Interviewer: What chemical problem does this site pose?

Designer: The target, a Pseudomonadota MBL fold metallo-hydrolase, mixes acidic loops, exposed backbone and helices bearing arginines and a tryptophan. Our nanobody must accommodate both charge and oily surface. All structures and outcomes here are computed and await experimental testing.

Interviewer: The target sequence is: MTGPGTNTYLLGNEQVAVLDPGPAIPEHIEAIIAAGAGRIRWIVCTHTHPDHSPAWQAVAEATGAEVLGALPADDRFQDDTFQPTTELSHDYLLETPEFRLRALHTPGHVSNHFCFLLEEEGMLFAGDHIMKGSTVVIVPPGGDMKAYIESLQLLLDYPLQNIAPGHGEVIDDPRAEVAHLVEHRLRRERKVVAGLTQLGRAHADALVKVVYDDVDEDRHEWAKLSMAAHLIKLQQEQQARQHPDESWELEEDGAS

The starting nanobody is: QVQLQESGGGLVMTGGSLRLSCAVSGRTVSDLNMAWFRQAPGKEREFVSGMLAFIDFTYSADSVKDRFTISRDKTKNTVYLQMNSLKPEDTAVYYCAALDGSAEVVDFGDDDFLYWGQGTQVTVSS

Predicted starting complex, target first:
Amino acid sequence: MTGPGTNTYLLGNEQVAVLDPGPAIPEHIEAIIAAGAGRIRWIVCTHTHPDHSPAWQAVAEATGAEVLGALPADDRFQDDTFQPTTELSHDYLLETPEFRLRALHTPGHVSNHFCFLLEEEGMLFAGDHIMKGSTVVIVPPGGDMKAYIESLQLLLDYPLQNIAPGHGEVIDDPRAEVAHLVEHRLRRERKVVAGLTQLGRAHADALVKVVYDDVDEDRHEWAKLSMAAHLIKLQQEQQARQHPDESWELEEDGAS
Amino acid sequence: QVQLQESGGGLVMTGGSLRLSCAVSGRTVSDLNMAWFRQAPGKEREFVSGMLAFIDFTYSADSVKDRFTISRDKTKNTVYLQMNSLKPEDTAVYYCAALDGSAEVVDFGDDDFLYWGQGTQVTVSS
């Protein structure tokens, strides 16, 4: 079942979990409850952006379902109504007579993001961690590029067969998709390192022109947001530093 | 399904002001990257102003950045374009556009956006 622009999934037959119940739209809420046919026991949220979680309250009130998810570290731009009855941690297992659903903490897009692995089918419900046909936005301070890449690589430790994203169509080759996304981000990061090597100490305004030379200049104000995520990752890895005047420079030992 | 409906266009004198509205249905406005585009007769559609879903960031084209302001109202599920100090060259059909807030906006070209309104005419007379 798909909600308006966001995928809502129902798992199980006799005991049903609703994954990402979506926005609090009455017609959508009624469709979820009807599709559950009195069998909804759990509501599971990948994260708390307003298109994924807010229907949780109406569905929980109608069904008595347990609510699983995590609260955000920063509540700006989040569903401020969300109140899980069980706050998730990495590797939490929802085990029912019909299925096992494993929660995987995958910060990057937001800090409270979880993917869920339906172990019997190898189906990963990815929320907004992985999208087909586009890259997910990773912008500081809410977004964390180091965590994002590490969370993508974590998925390779699991026996994935398919990915069911929060938006769009099922992805049939999870390992290829993960590898593609990691390389996409690392390629841009290598351009950041090369740009700093070329320019030495540089402000973002100069650096973005080198790093995003494949993007029209009138878009560079927005590109600087993604570039900042890479620069912060390089700093966390002790390969770059920011000076008090906000310029960036490679660390001497991290010049390669 | 996301639907966008623009309103607030009309005829205004040079130096005047208008506020355009974009009513959003099917999704909450907080979940969407939102942008205004415009198309003057005989010209290509061009970016005017935009805002990101999950960060406090807005951006406007150089030609309008000191005169136009984008904003949103969560309670009305509406995005606004406040247009001040209008000039005849601002005459165009103005379009509201949206993209899922979790998707990365690469170029802010019109082909980055998935959902479009029907447009509202703004005419600035001398």

Numbering runs sequentially along each chain. What do F54L and F108V do in the opening round?

Designer: Binder F54, in CDR2, rests against target H49, and F108, in CDR3, against target R219 and W222. The pair brings a predicted gain and becomes the incumbent. L54 still meets H49, while V108 hydrogen-bonds to R219 through its backbone. Binder V106 also reaches target A223. Smaller side chains may let the loops settle, but neither substitution can be credited alone.

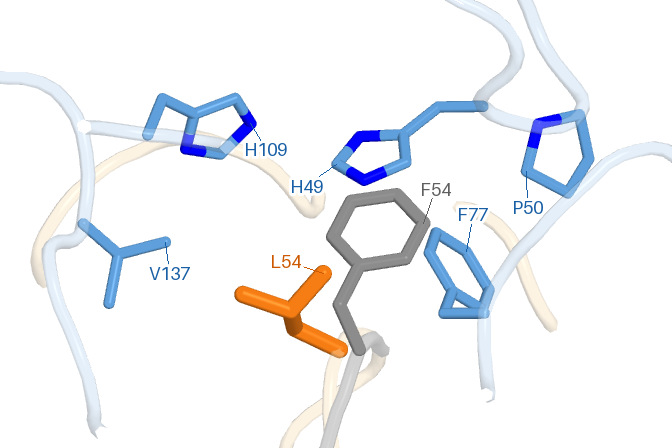
F54L near target H49, P50 and F77, with the old side chain gray, the new one orange and target residues blue. Throughout, dashed lines are the polar contacts of just the one model drawn; the description keeps to bonds found in a majority of the models.

Interviewer: And D31T with E104D?

Designer: D31, in CDR1, touches target P50 and D51. E104, in CDR3, hydrogen-bonds to target T135 and forms a salt bridge with R185. The modelled interface improves, so both carry forward. T31 retains its contacts, and D104 keeps the bridge and a backbone bond while touching target V137. Removing an acid beside D51 plausibly helps, though the two effects aren't separated.

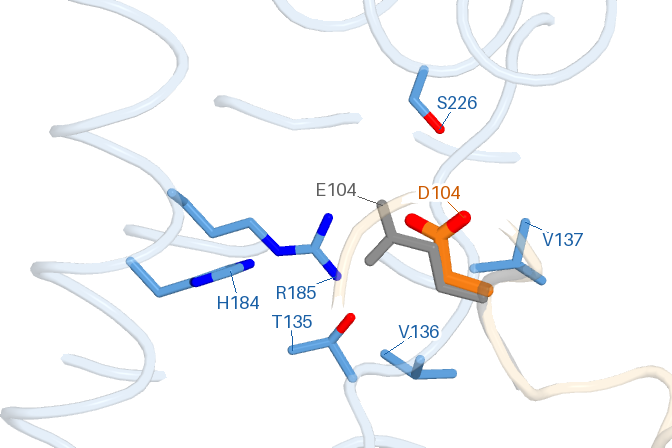
E104D with target T135, V137 and R185.

Interviewer: What about S102R?

Designer: This CDR3 serine hydrogen-bonds to target D128 and pairs backbones with V137. The substitution gives a large predicted loss. Arginine keeps the backbone pairing and meets target M131 and H167, but loses D128. Despite its complementary charge, it is probably too long to replace that short hydrogen bond.

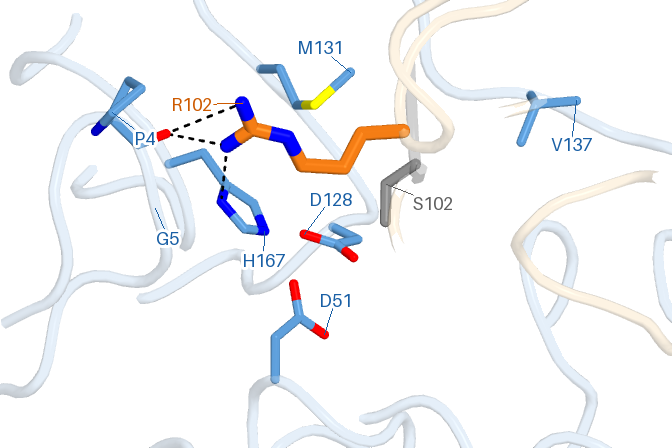
S102R with target D128, M131, V137 and H167.

Interviewer: How does A53W fare?

Designer: A53, in CDR2, only grazes target F77. The tryptophan version is a poorer predicted binder, even though it contacts target H49, P50 and F77. Its bulk may strain the loop, but the contacts themselves don't explain the result.

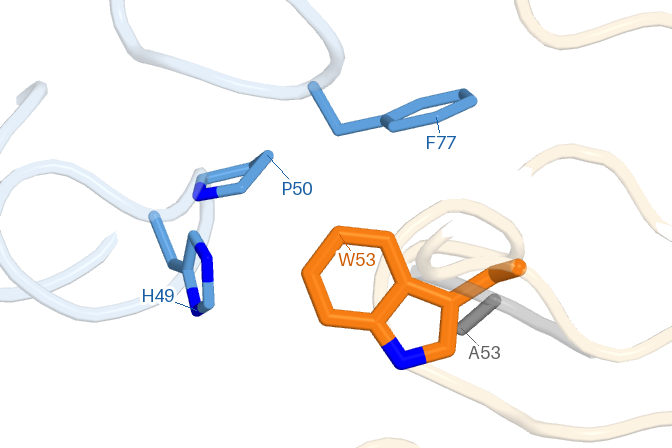
A53W with target H49, P50 and F77.

Interviewer: What happens with V108I?

Designer: In the incumbent, V108 has no consistent target contact. Predicted binding is essentially unchanged, and valine stays. Isoleucine merely brushes target R219, so the extra carbon seems to find little use.

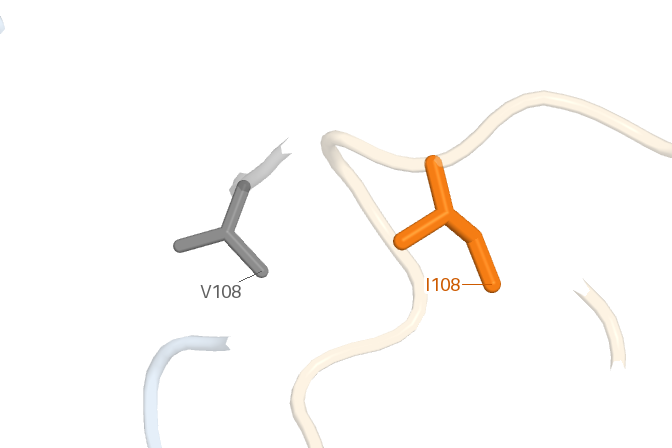
V108I with the old binder overlaid on the new pose and no target residue near enough to draw.

Interviewer: And D100E with D107E?

Designer: Both lie in CDR3. D100 touches target H167 near the like-charged D51, and D107 forms a salt bridge with target R188. The modelled interaction holds level, so the aspartates remain. E100 adds a hydrogen bond to H167 but is still near D51, while E107 keeps the bridge and touches target H184. Preserving the charges may explain the tolerance.

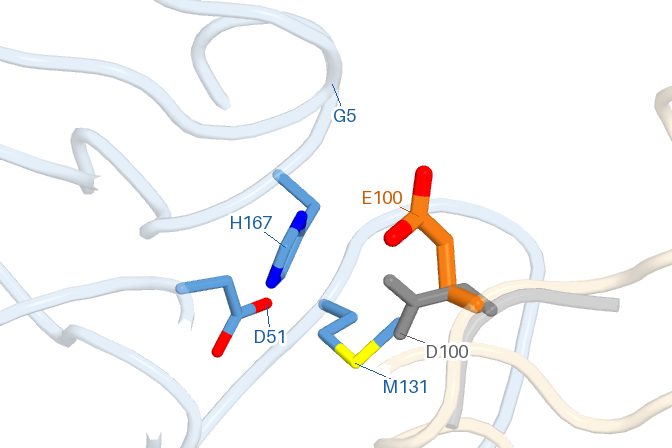
D100E with target D51, M131 and H167.

Interviewer: What follows from D104Y with V108H?

Designer: D104 bonds to the backbone of target T135, touches V137 and pairs with R185, while V108 has no lasting contact. The modelled interface deteriorates sharply. Y104 hydrogen-bonds to target S226 and the H108 backbone to R219, but the R185 salt bridge disappears. That is the likeliest cost, although histidine could contribute.

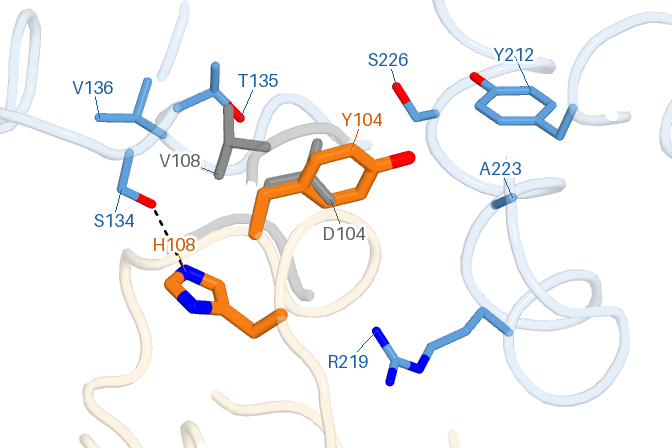
D104Y and V108H with target T135, R219 and S226.

Interviewer: What does D110Y do?

Designer: D110, in CDR3, makes no regular contact with the target. The substitution is computed to be unfavorable. Tyrosine finds no steady partner either, so direct contacts offer no explanation. Loop shape or overall charge might matter.

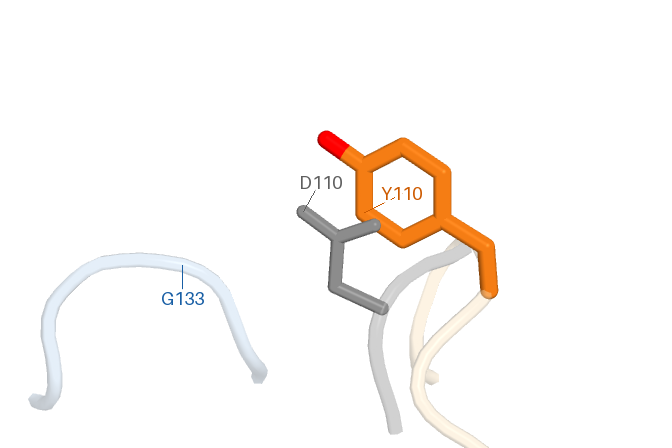
D110Y with target G133.

Interviewer: And F113Y?

Designer: F113, in CDR3, lightly touches target W222. The added hydroxyl brings a predicted loss. Tyrosine skims target R219 and W222, while binder D104 loses contact with target V137, suggesting a disturbance elsewhere in the loop.

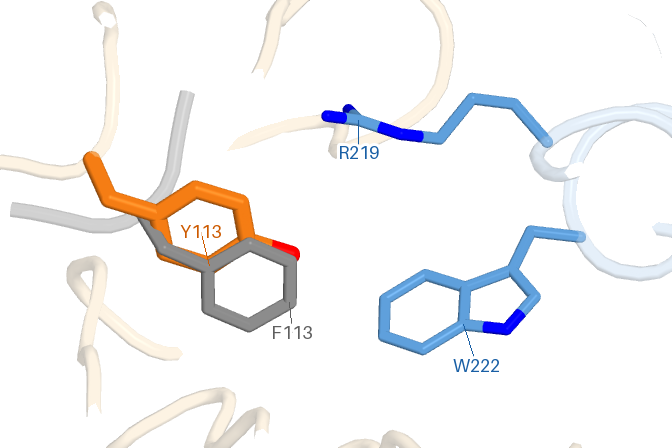
F113Y with target R219 and W222.

Interviewer: What about V106D?

Designer: This CDR3 valine nestles against target Y212, W222 and A223. The modelled interaction gets stronger, giving a new incumbent. D106 hydrogen-bonds to target H184 and takes over the R188 salt bridge from binder D107. Binder F47 and Y59 also gain contact with target R219. An acid here apparently serves the basic helix well enough to outweigh the lost hydrophobic contacts.

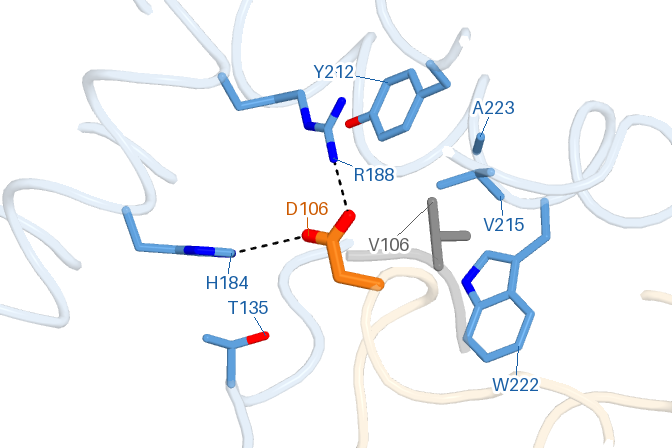
V106D with target H184, R188, Y212, W222 and A223.

Interviewer: How does A103G turn out?

Designer: A103, in CDR3, makes glancing contact with target M131, T135, V137 and W222. The glycine version is a much poorer predicted binder. Position 103 no longer reaches W222, the pose shifts, and binder F47 loses target D218 and R219. Glycine's flexibility may loosen a stretch whose backbone must align with the target's.

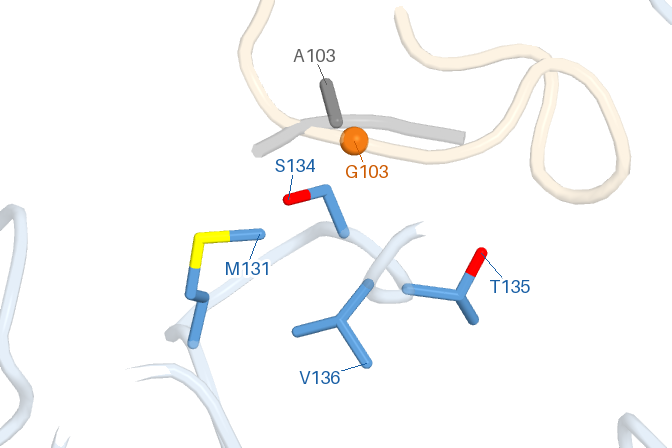
A103G with target M131, S134, T135 and V136.

Interviewer: And Y59L?

Designer: Y59, in CDR2, lies against target R219 and W222. Replacing it is computed to be strongly unfavorable. Leucine touches target E221, W222 and L225, but both it and binder F47 lack contact with R219. A flat ring probably supports that arginine better than a branched side chain does.

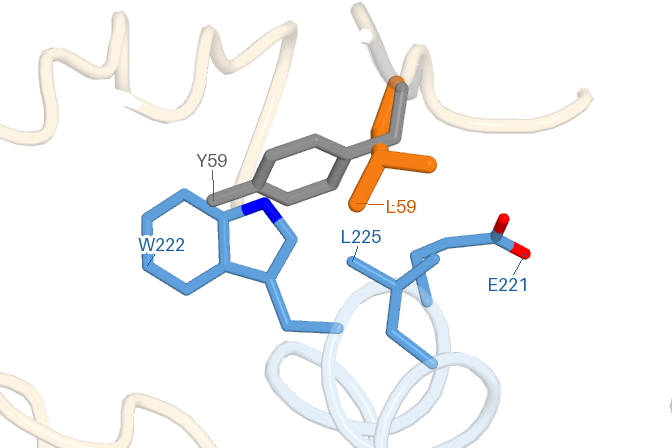
Y59L with target E221, W222 and L225, the old binder overlaid on the new pose.

Interviewer: What comes of L52N?

Designer: L52, in CDR2, presses against target W222. There is a predicted gain, and this becomes the incumbent. Asparagine only brushes W222, but binder N33 and I55 now contact that ring, and I55 also reaches target V137. Withdrawing the leucine may give its neighbors room to fit.

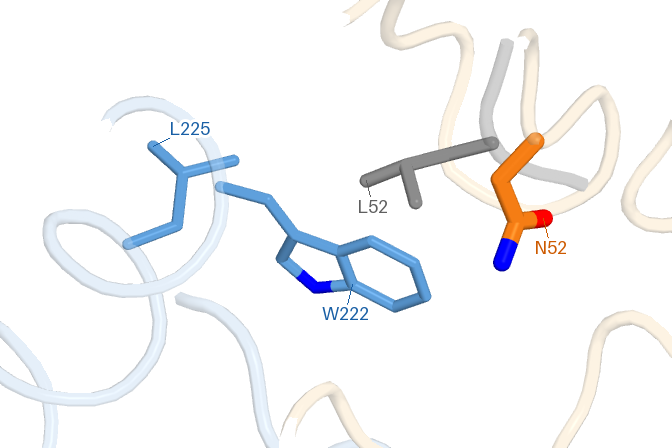
L52N with target W222 and L225.

Interviewer: What about Y115V?

Designer: Y115, at the end of CDR3, sits against target P4. The modelled interaction gets much weaker. Valine has no stable target contact, and binder F47, L54 and I55 each lose one. Aromatic rings stack well on proline, and valine is probably too short to substitute.

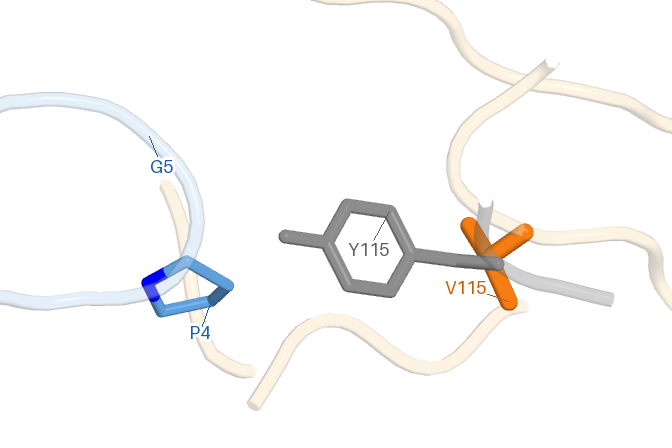
Y115V with target P4 and G5.

Interviewer: And Y115T?

Designer: Starting again from tyrosine against target P4, this gives a large predicted loss. Threonine also misses P4, the pose shifts, and binder F47 loses target D218 and R219. Both small replacements fare badly whether polar or not, which points to the ring's reach or shape.

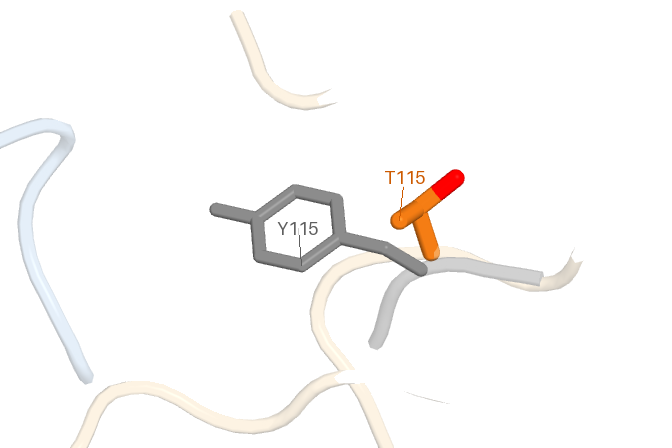
Y115T with the old binder overlaid on the new pose and no target residue near enough to draw.

Interviewer: Which design comes out best overall?

Designer: The one carrying D31T, L52N, F54L, E104D, V106D and F108V. It is a far better predicted binder than the start, with a confidently modelled interface.

Its sequence is: QVQLQESGGGLVMTGGSLRLSCAVSGRTVSTLNMAWFRQAPGKEREFVSGMNALIDFTYSADSVKDRFTISRDKTKNTVYLQMNSLKPEDTAVYYCAALDGSADVDDVGDDDFLYWGQGTQVTVSS

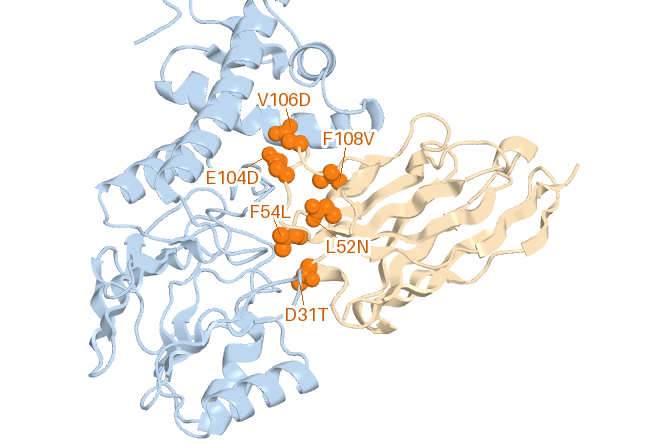
The final complex, with the target pale blue, the binder pale orange and side chains that differ from the start as orange spheres.

Interviewer: So what does this target want from a binder?

Designer: The predictions favor a CDR3 that pairs backbones with target T135 and V137, using a small hydrogen-bonding serine at 102 for D128 and alanine at 103. Acids at binder 104 and 106 suit target R185, H184 and R188. Aromatic Y59 and F57 cover the region around target W222, framework F47 meets R219, and Y115 holds P4.

They also favor asparagine over leucine at binder 52 and, with the caveat that these came in paired substitutions, neutral threonine at 31 and smaller hydrophobic residues at 54 and 108. They disfavor bulk at 53 and 102, glycine at 103, tyrosine at 110 or 113, and removing the rings at 59 or 115. Giving up the charge at 104 is probably best avoided too.